User: The target is uS15, a protein of the small ribosomal subunit. Where does this nanobody meet it?

Target: MAITQERKNQLINEFKTHESDTGSPEVQIAILTDSINNLNEHLRTHKKDHHSRRGLLKMVGKRRNLLTYLRNKDVTRYRELINKLGLRR

Starting nanobody: QVQLVESGGGLVQPGGSLRLSCAASGIDGGISYAGWYRQAPGKQRELVARSLGGVTPDYADSVKGRFTISRDNDKSTVYLQMNSLKPEDTAVYYCNIQLLYVEDDGYEESWGQGTQVTVSS

Predicted structure:
């Protein structure tokens, strides 16, 4: 289950690192977090949807890689992002 | 162990207001998602409001402009202010929190027992 374009635009606006940013790690991680959440909710009632479960695993891996990349690149941005999203270590 | 206790439900006339509270205990870090769901008799449980960290909350279309979700992180409490209540808002309201982790697929979810909201003239 994909998030709406309205929600995606909201996340882009709140996580952009500069005015034209649509693809920074912060934006991508925020969008992935919401998309993962929506798909987890879908899978609660559609447990045999193996296609969507495979998509979920891909998104989780991508978010993990982006978080690792951001931490290695700029630990201050990483810490601000995980605090803003309430992510735990 | 995380435990959630909802309060603030009750019987109210149309046009009235209620404020739901969800007190979380057993939390020793950040809460990623906090939200309110509701389930009316004979219907599936539906999302009412969802808050992700410090991001602008996401609301169901049927409650936009009338309901406001908020958090007090110091008290580990999540609120739902419900204004301009309608009979169709009658349901059991459930608090939900999710703890998300930076490492791979860490994911913990907790639900409260629910609090009844009845809107009737």
């Amino acid at each position: 289950m994909a998030i709406t374009q309205e929600r995606k635009n909201q996340l882009i606006n709140e996580f952009k690192t500069h005015e034209s940013d649509t693809g920074s790690p912060e934006v991508q991680i925020a969008i992935l977090t919401d998309s993962i959440n929506n798909l987890n909710e879908h899978l609660r009632t559609h447990k045999k949807d193996h296609h969507s479960r495979r998509g979920l695993l891909k998104m989780v891996g991508k978010r993990r890689n982006l978080l690792t990349y951001l931490r290695n690149k700029d630990v201050t941005r990483y810490r601000e992002l995980i605090n803003k999203l309430g992510l735990r270590r | 162990q995380v435990q959630l206790v909802e309060s603030g439900g009750g019987l109210v006339q149309p046009g009235g207001s209620l404020r739901l509270s969800c007190a979380a205990s057993g939390i020793d870090g950040g809460i990623s998602y906090a939200g309110w769901y509701r389930q009316a008799p004979g219907k599936q449980r539906e999302l009412v409001a969802r808050s992700l960290g410090g991001v602008t909350p996401d609301y169901a279309d049927s409650v936009k402009g009338r309901f406001t979700i908020s958090r007090d992180n110091d008290k580990s409490t999540v609120y739902l202010q419900m204004n301009s209540l309608k009979p169709e808002d009658t349901a059991v309201y459930y608090c939900n929190i999710q703890l998300l982790y930076v490492e791979d697929d860490g994911y913990e979810e907790s639900w409260g027992q629910g609090t009844q909201v009845t809107v009737s003239s």

Reply: The site spans several helices and the target's C-terminal tail, Gly86 to Arg89. Every structure and binding outcome here is computed rather than measured. Numbering runs sequentially along each chain, not by an antibody scheme. Each round is compared with the working design, initially the starting nanobody.

User: What does T56L in CDR2 do?

Reply: Predicted binding is about level, so Thr56 stays. Leucine trades a hydrogen bond to target Glu14 for packing against Leu11 and Glu14, perhaps an even exchange.

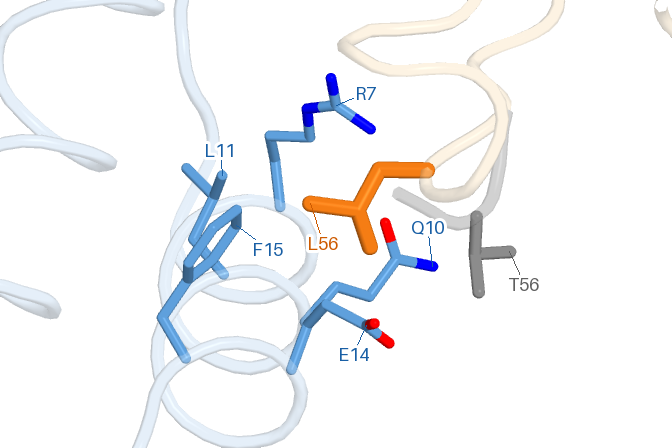
T56L, with the old side chain gray, the new one orange, and target Arg7, Gln10, Leu11 and Glu14 blue. Each close-up shows one of several predicted models, with close polar atoms joined by dashes; some don't hold up in repeat predictions, and the text doesn't count them.

User: And G29W in CDR1?

Reply: It is a predicted loss and is dropped. Glycine only grazes target Arg88, while tryptophan lies along Gly86 to Arg88. Binder Tyr33, however, loses its hydrogen bond to the target's Thr33 backbone, so the bulk may shift CDR1.

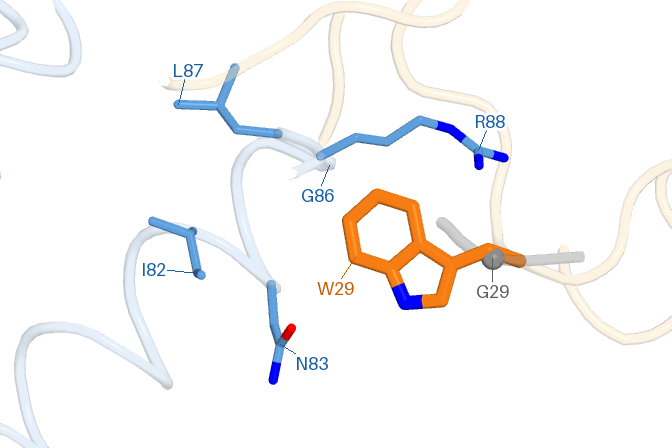
G29W beside target Gly86, Leu87 and Arg88.

User: What about I27P with Y33I, both in CDR1?

Reply: The modelled interaction gets weaker, and neither is kept. Position 27 stays peripheral. Isoleucine still meets target Asn37 but cannot make tyrosine's hydrogen bonds to Thr33 and Asp34. Either change could be responsible.

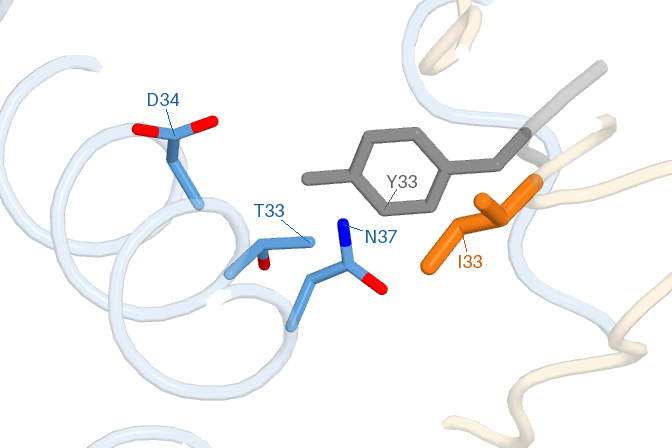
Y33I with target Thr33, Asp34 and Asn37.

User: How does L99P in CDR3 fare?

Reply: A large predicted loss rules it out. Leucine rests against target Arg88, whereas the proline variant has no reliable placement. Proline may distort the stretch where binder Leu100 and Val102 pair with the tail's backbone.

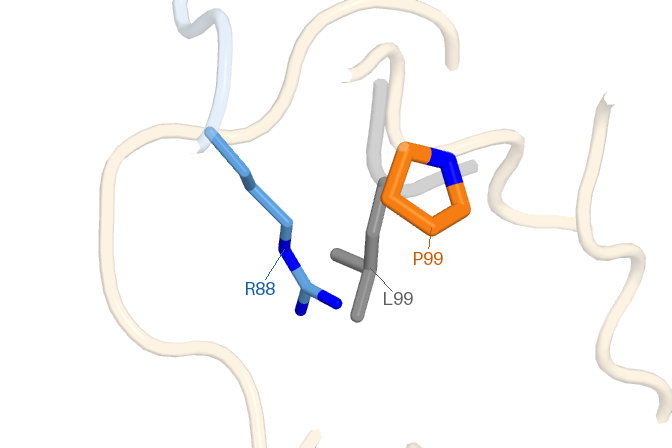
L99P next to target Arg88.

User: And L99M with L100F?

Reply: The pair is predicted to impair binding and is discarded. Both retain their contacts with the target's tail, but binder Tyr33 loses its hydrogen bonds and Leu52 leaves target Leu85, suggesting a disturbance nearby.

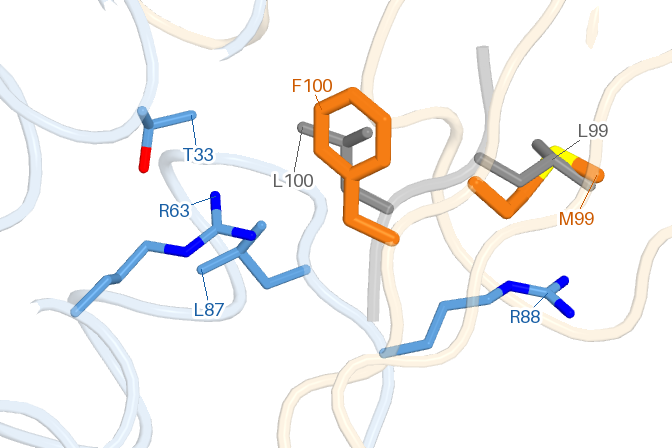
L99M and L100F near target Thr33, Leu87 and Arg88.

User: What of Y33K, T56H and L100W, one in each CDR?

Reply: The modelled interaction gets much weaker, so none stays. The original residues touch target Asn37, Glu14 and Leu87, respectively. The new complex is too uncertain to show which replacement does the harm.

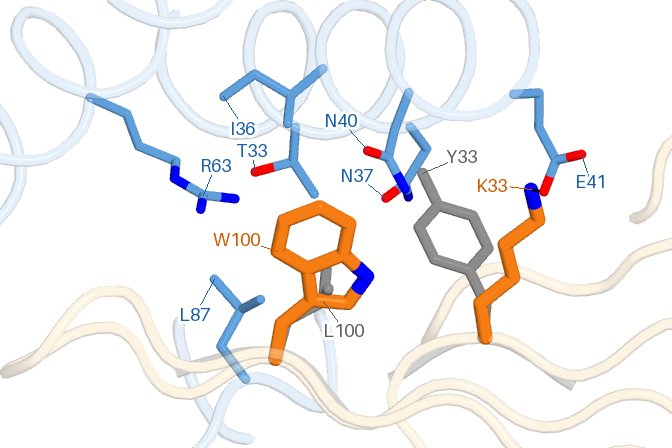
Y33K and L100W among target Thr33, Asn37, Glu41 and Leu87.

User: And L100W alone?

Reply: The prediction hardly moves, and Leu100 remains. Tryptophan keeps the tail contacts and reaches target Thr33 and Asn37, but binder Tyr33 loses its hydrogen bonds, which may cancel the benefit.

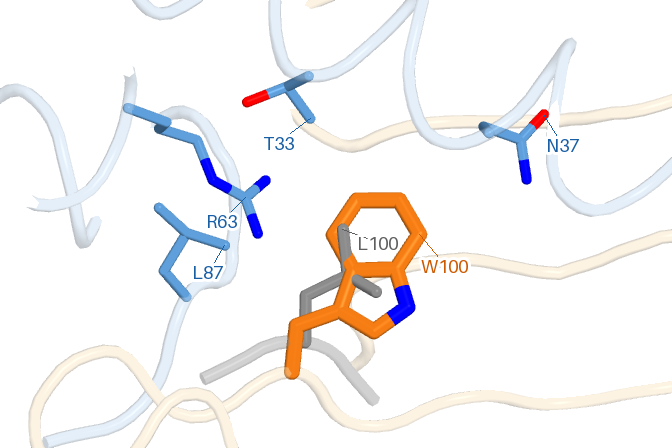
L100W with target Thr33, Asn37 and Leu87.

User: What happens with G54K in CDR2 and Y107R in CDR3?

Reply: They give a predicted gain, and both enter the working design. Lysine preserves the backbone hydrogen bond to target Lys84 and adds packing there. Arginine gives up a hydrogen bond to target Arg44 and settles against Asn40. Both sit near positive target residues, so packing may outweigh repulsion, though neither change is isolated.

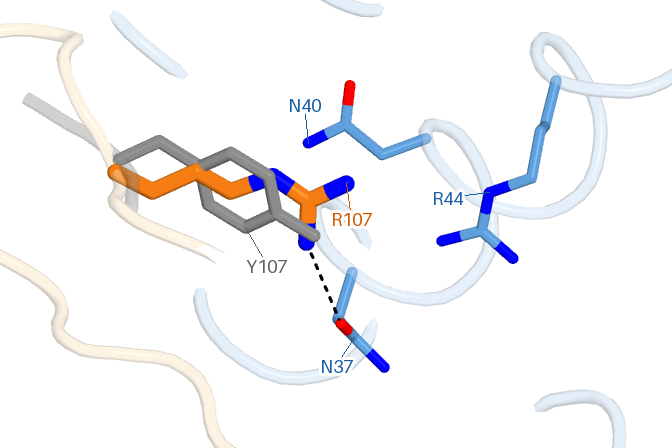
Y107R near target Asn37, Asn40 and Arg44.

User: How does L100W do on this background?

Reply: It is predicted to improve binding and is carried forward. The large ring again extends beyond leucine's reach, bridging target Leu87 and the helix at Thr33 and Asn37. Binder Arg50 also switches its salt bridge from target Glu41 to Asp34. Tryptophan's value apparently depends on the rest of the binder.

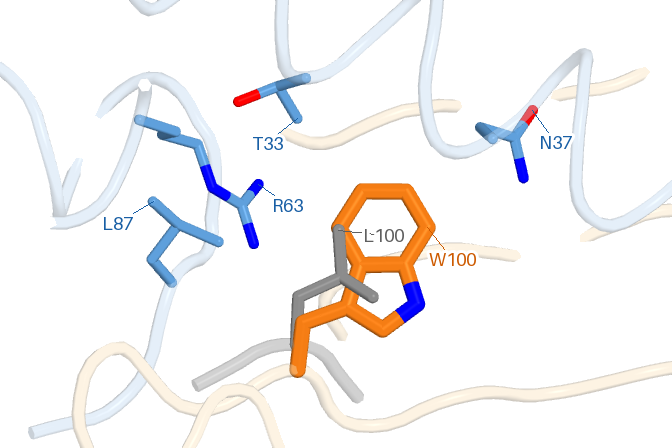
L100W beside target Thr33, Asn37, Arg63 and Leu87.

User: And L99P on this background?

Reply: Again there is a large predicted loss, so Leu99 stays. Proline loses leucine's hold on target Arg88, and binder Gly29 and Gly30 lose their backbone hydrogen bonds to it. Leucine may help position that arginine for CDR1.

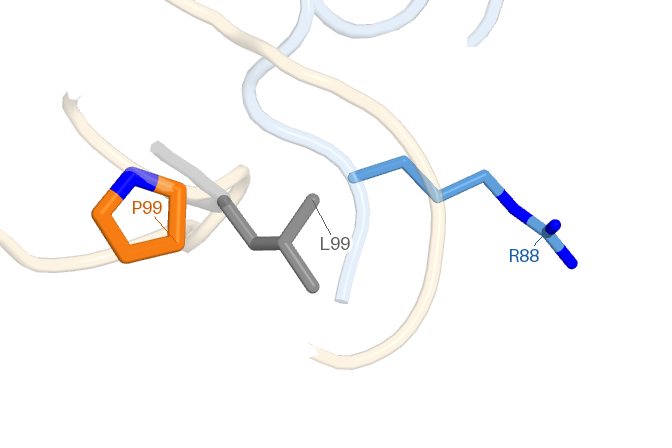
L99P with target Arg88.

User: What about D28G in CDR1 with R107H?

Reply: The modelled interaction weakens, and both are dropped. Position 28 loses its backbone hydrogen bond to target Arg88, although binder Ile27 picks one up. Histidine, shorter than arginine, no longer reaches target Asn40.

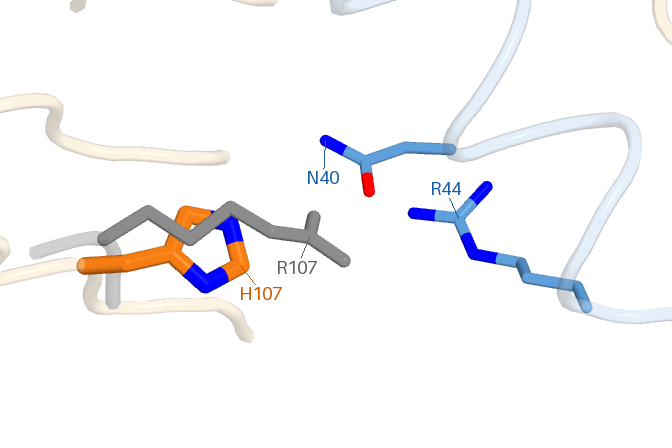
R107H near target Asn40 and Arg44.

User: And L52I in CDR2 with E103D and D104V in CDR3?

Reply: The modelled interaction gets stronger, and all three join the working design. Leucine only brushes target Thr33, Asp34 and Leu85, while isoleucine sits against Asn37. Position 103 loses a salt bridge to target Arg71, and 104 has no lasting contact before or after. These contacts do not fully explain the gain.

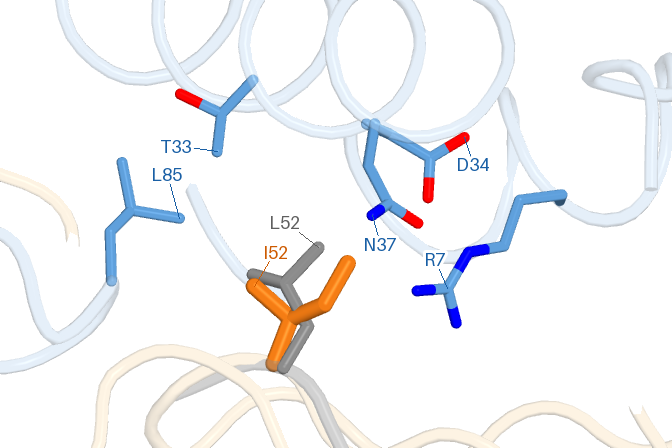
L52I among target Thr33, Asp34, Asn37 and Leu85.

User: What do Y33P and, in CDR3, Y101F do?

Reply: They are predicted to impair binding severely and are left out. Phenylalanine lies against target Arg88 as tyrosine does. Proline abandons target Asn37, and binder Ser32 loses its hydrogen bond to target Gly86, making Y33P the likelier cause.

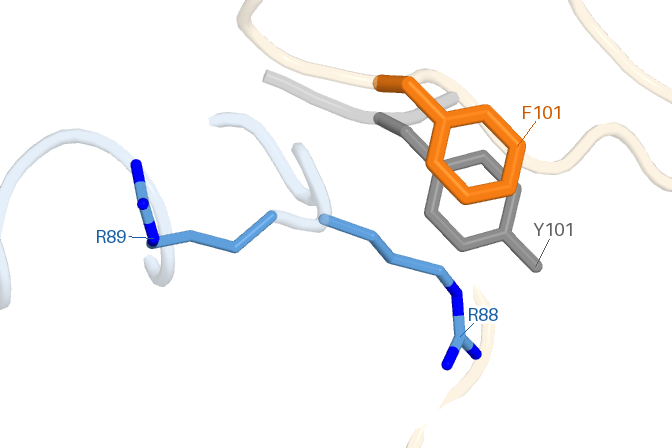
Y101F beside target Arg88 and Arg89.

User: How about S32T in CDR1 with G53N and P57K in CDR2?

Reply: The predicted loss is large, and none is kept. Threonine still bonds to target Gly86, asparagine adds packing on Leu85, and lysine loses proline's faint touch on Arg7. Binder Arg50 loses its links to target Asp34 and Asn37, which may matter more.

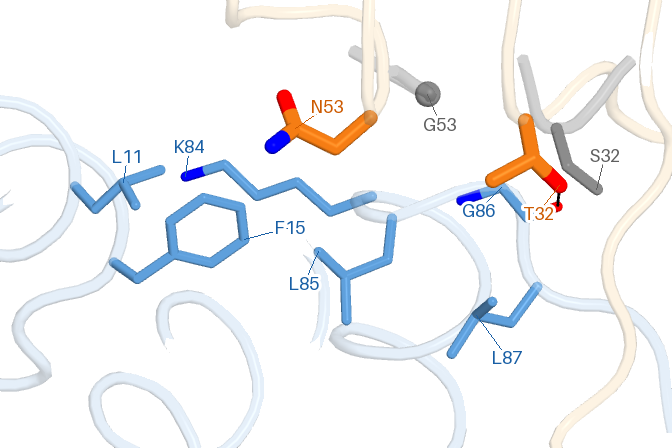
S32T and G53N near target Lys84, Leu85 and Gly86.

User: What if K54G, W100L and D103E restore those starting residues?

Reply: The modelled interaction gets far weaker, so the working design stands. Backbone hydrogen bonds survive, but glycine loses the packing on target Lys84, and leucine that on Thr33 and Asn37. Position 103 only skims target Arg64 either way, which points toward the other two changes.

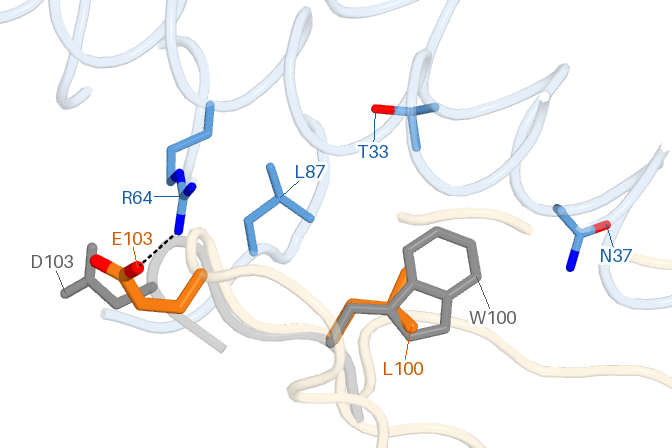
W100L and D103E with target Thr33, Asn37, Arg64 and Leu87.

User: And K54G with Q98N and W100Y in CDR3?

Reply: A large predicted loss excludes them. Glycine lets go of target Lys84, while position 98 remains marginal. Tyrosine hydrogen-bonds to target Asn37 and Asn40 but leaves Leu87, and binder Arg50 loses its bond to Asn37. The new polar contacts apparently do not compensate.

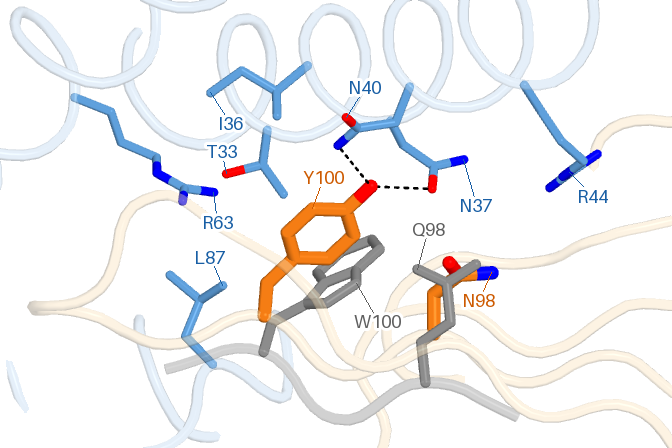
Q98N and W100Y among target Ile36, Asn37, Asn40 and Leu87.

User: What about Y33A with V55T in CDR2?

Reply: Together they are predicted to impair binding, and neither stays. Threonine keeps valine's contact with target Phe15, adding Leu11 and a hydrogen bond to Arg7. Alanine loses the ring's packing on target Asn37, and binder Arg50 stops bonding there too.

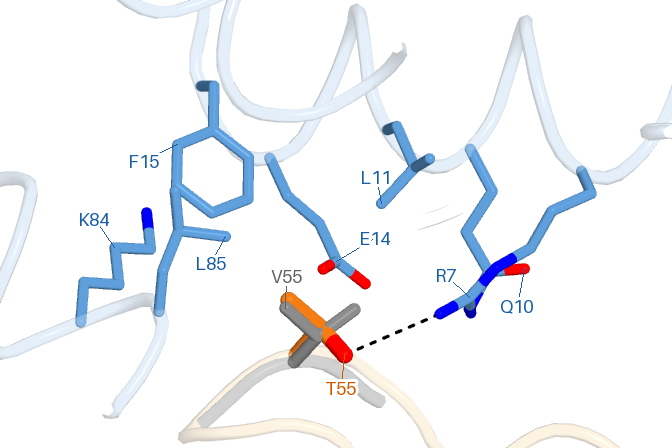
V55T near target Arg7, Leu11 and Phe15.

User: And D28V with Y33F?

Reply: Predicted binding is essentially unchanged, so the pair is not adopted. Valine keeps the backbone hydrogen bond to target Arg88, and phenylalanine still covers Asn37. On this background, the ring at 33 seems to matter more than its hydroxyl.

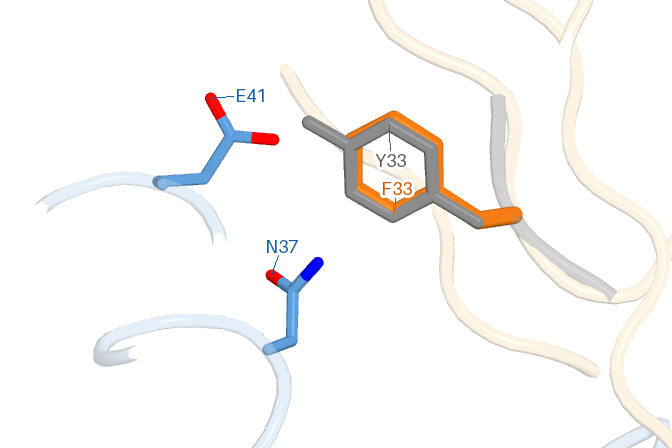
Y33F beside target Asn37 and Glu41.

User: Which design comes out best overall?

Reply: The one carrying L52I, G54K, L100W, E103D, D104V and Y107R, a large predicted gain over the start with a confidently modelled interface.

Its sequence: QVQLVESGGGLVQPGGSLRLSCAASGIDGGISYAGWYRQAPGKQRELVARSIGKVTPDYADSVKGRFTISRDNDKSTVYLQMNSLKPEDTAVYYCNIQLWYVDVDGREESWGQGTQVTVSS

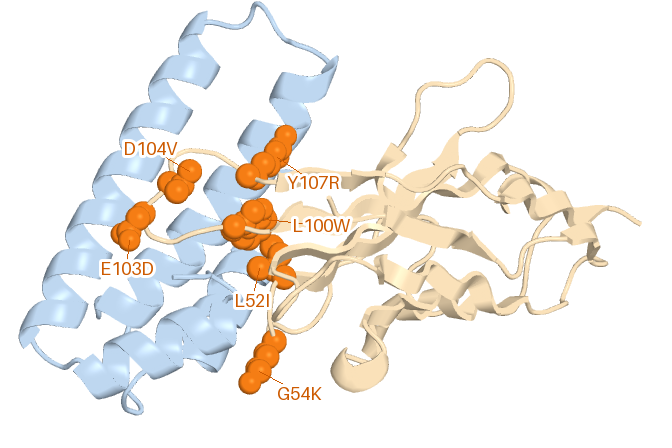
The whole final complex, with the target pale blue, the binder pale orange, and side chains that differ from the start as orange spheres.

User: What does this target want from a binder?

Reply: At the target's tail, the predictions favor backbone hydrogen bonds to Arg88 from binder positions 28 to 30, 100 and 102, supported by packing from Leu99, a ring at 101 and hydrophobic Val102. Binder Trp100 bridges tail and helix, though its benefit appears only with Lys54 and Arg107 present.

On the helices, they favor an aromatic residue at binder position 33 against target Asn37, and binder Arg50 bonding to Asp34, Asn37 and Asn38. Binder Val55 covers target Phe15, and binder Glu109 pairs with target Arg44. Branched Ile52 and long Lys54 and Arg107 add packing, but their gains come only from combined changes.

The predictions argue against proline at 99, tryptophan at 29, and combinations that remove the aromatic ring at 33 or pull binder Arg50 from target Asn37. Extra local contact tends to help little when established hydrogen bonds are lost in exchange.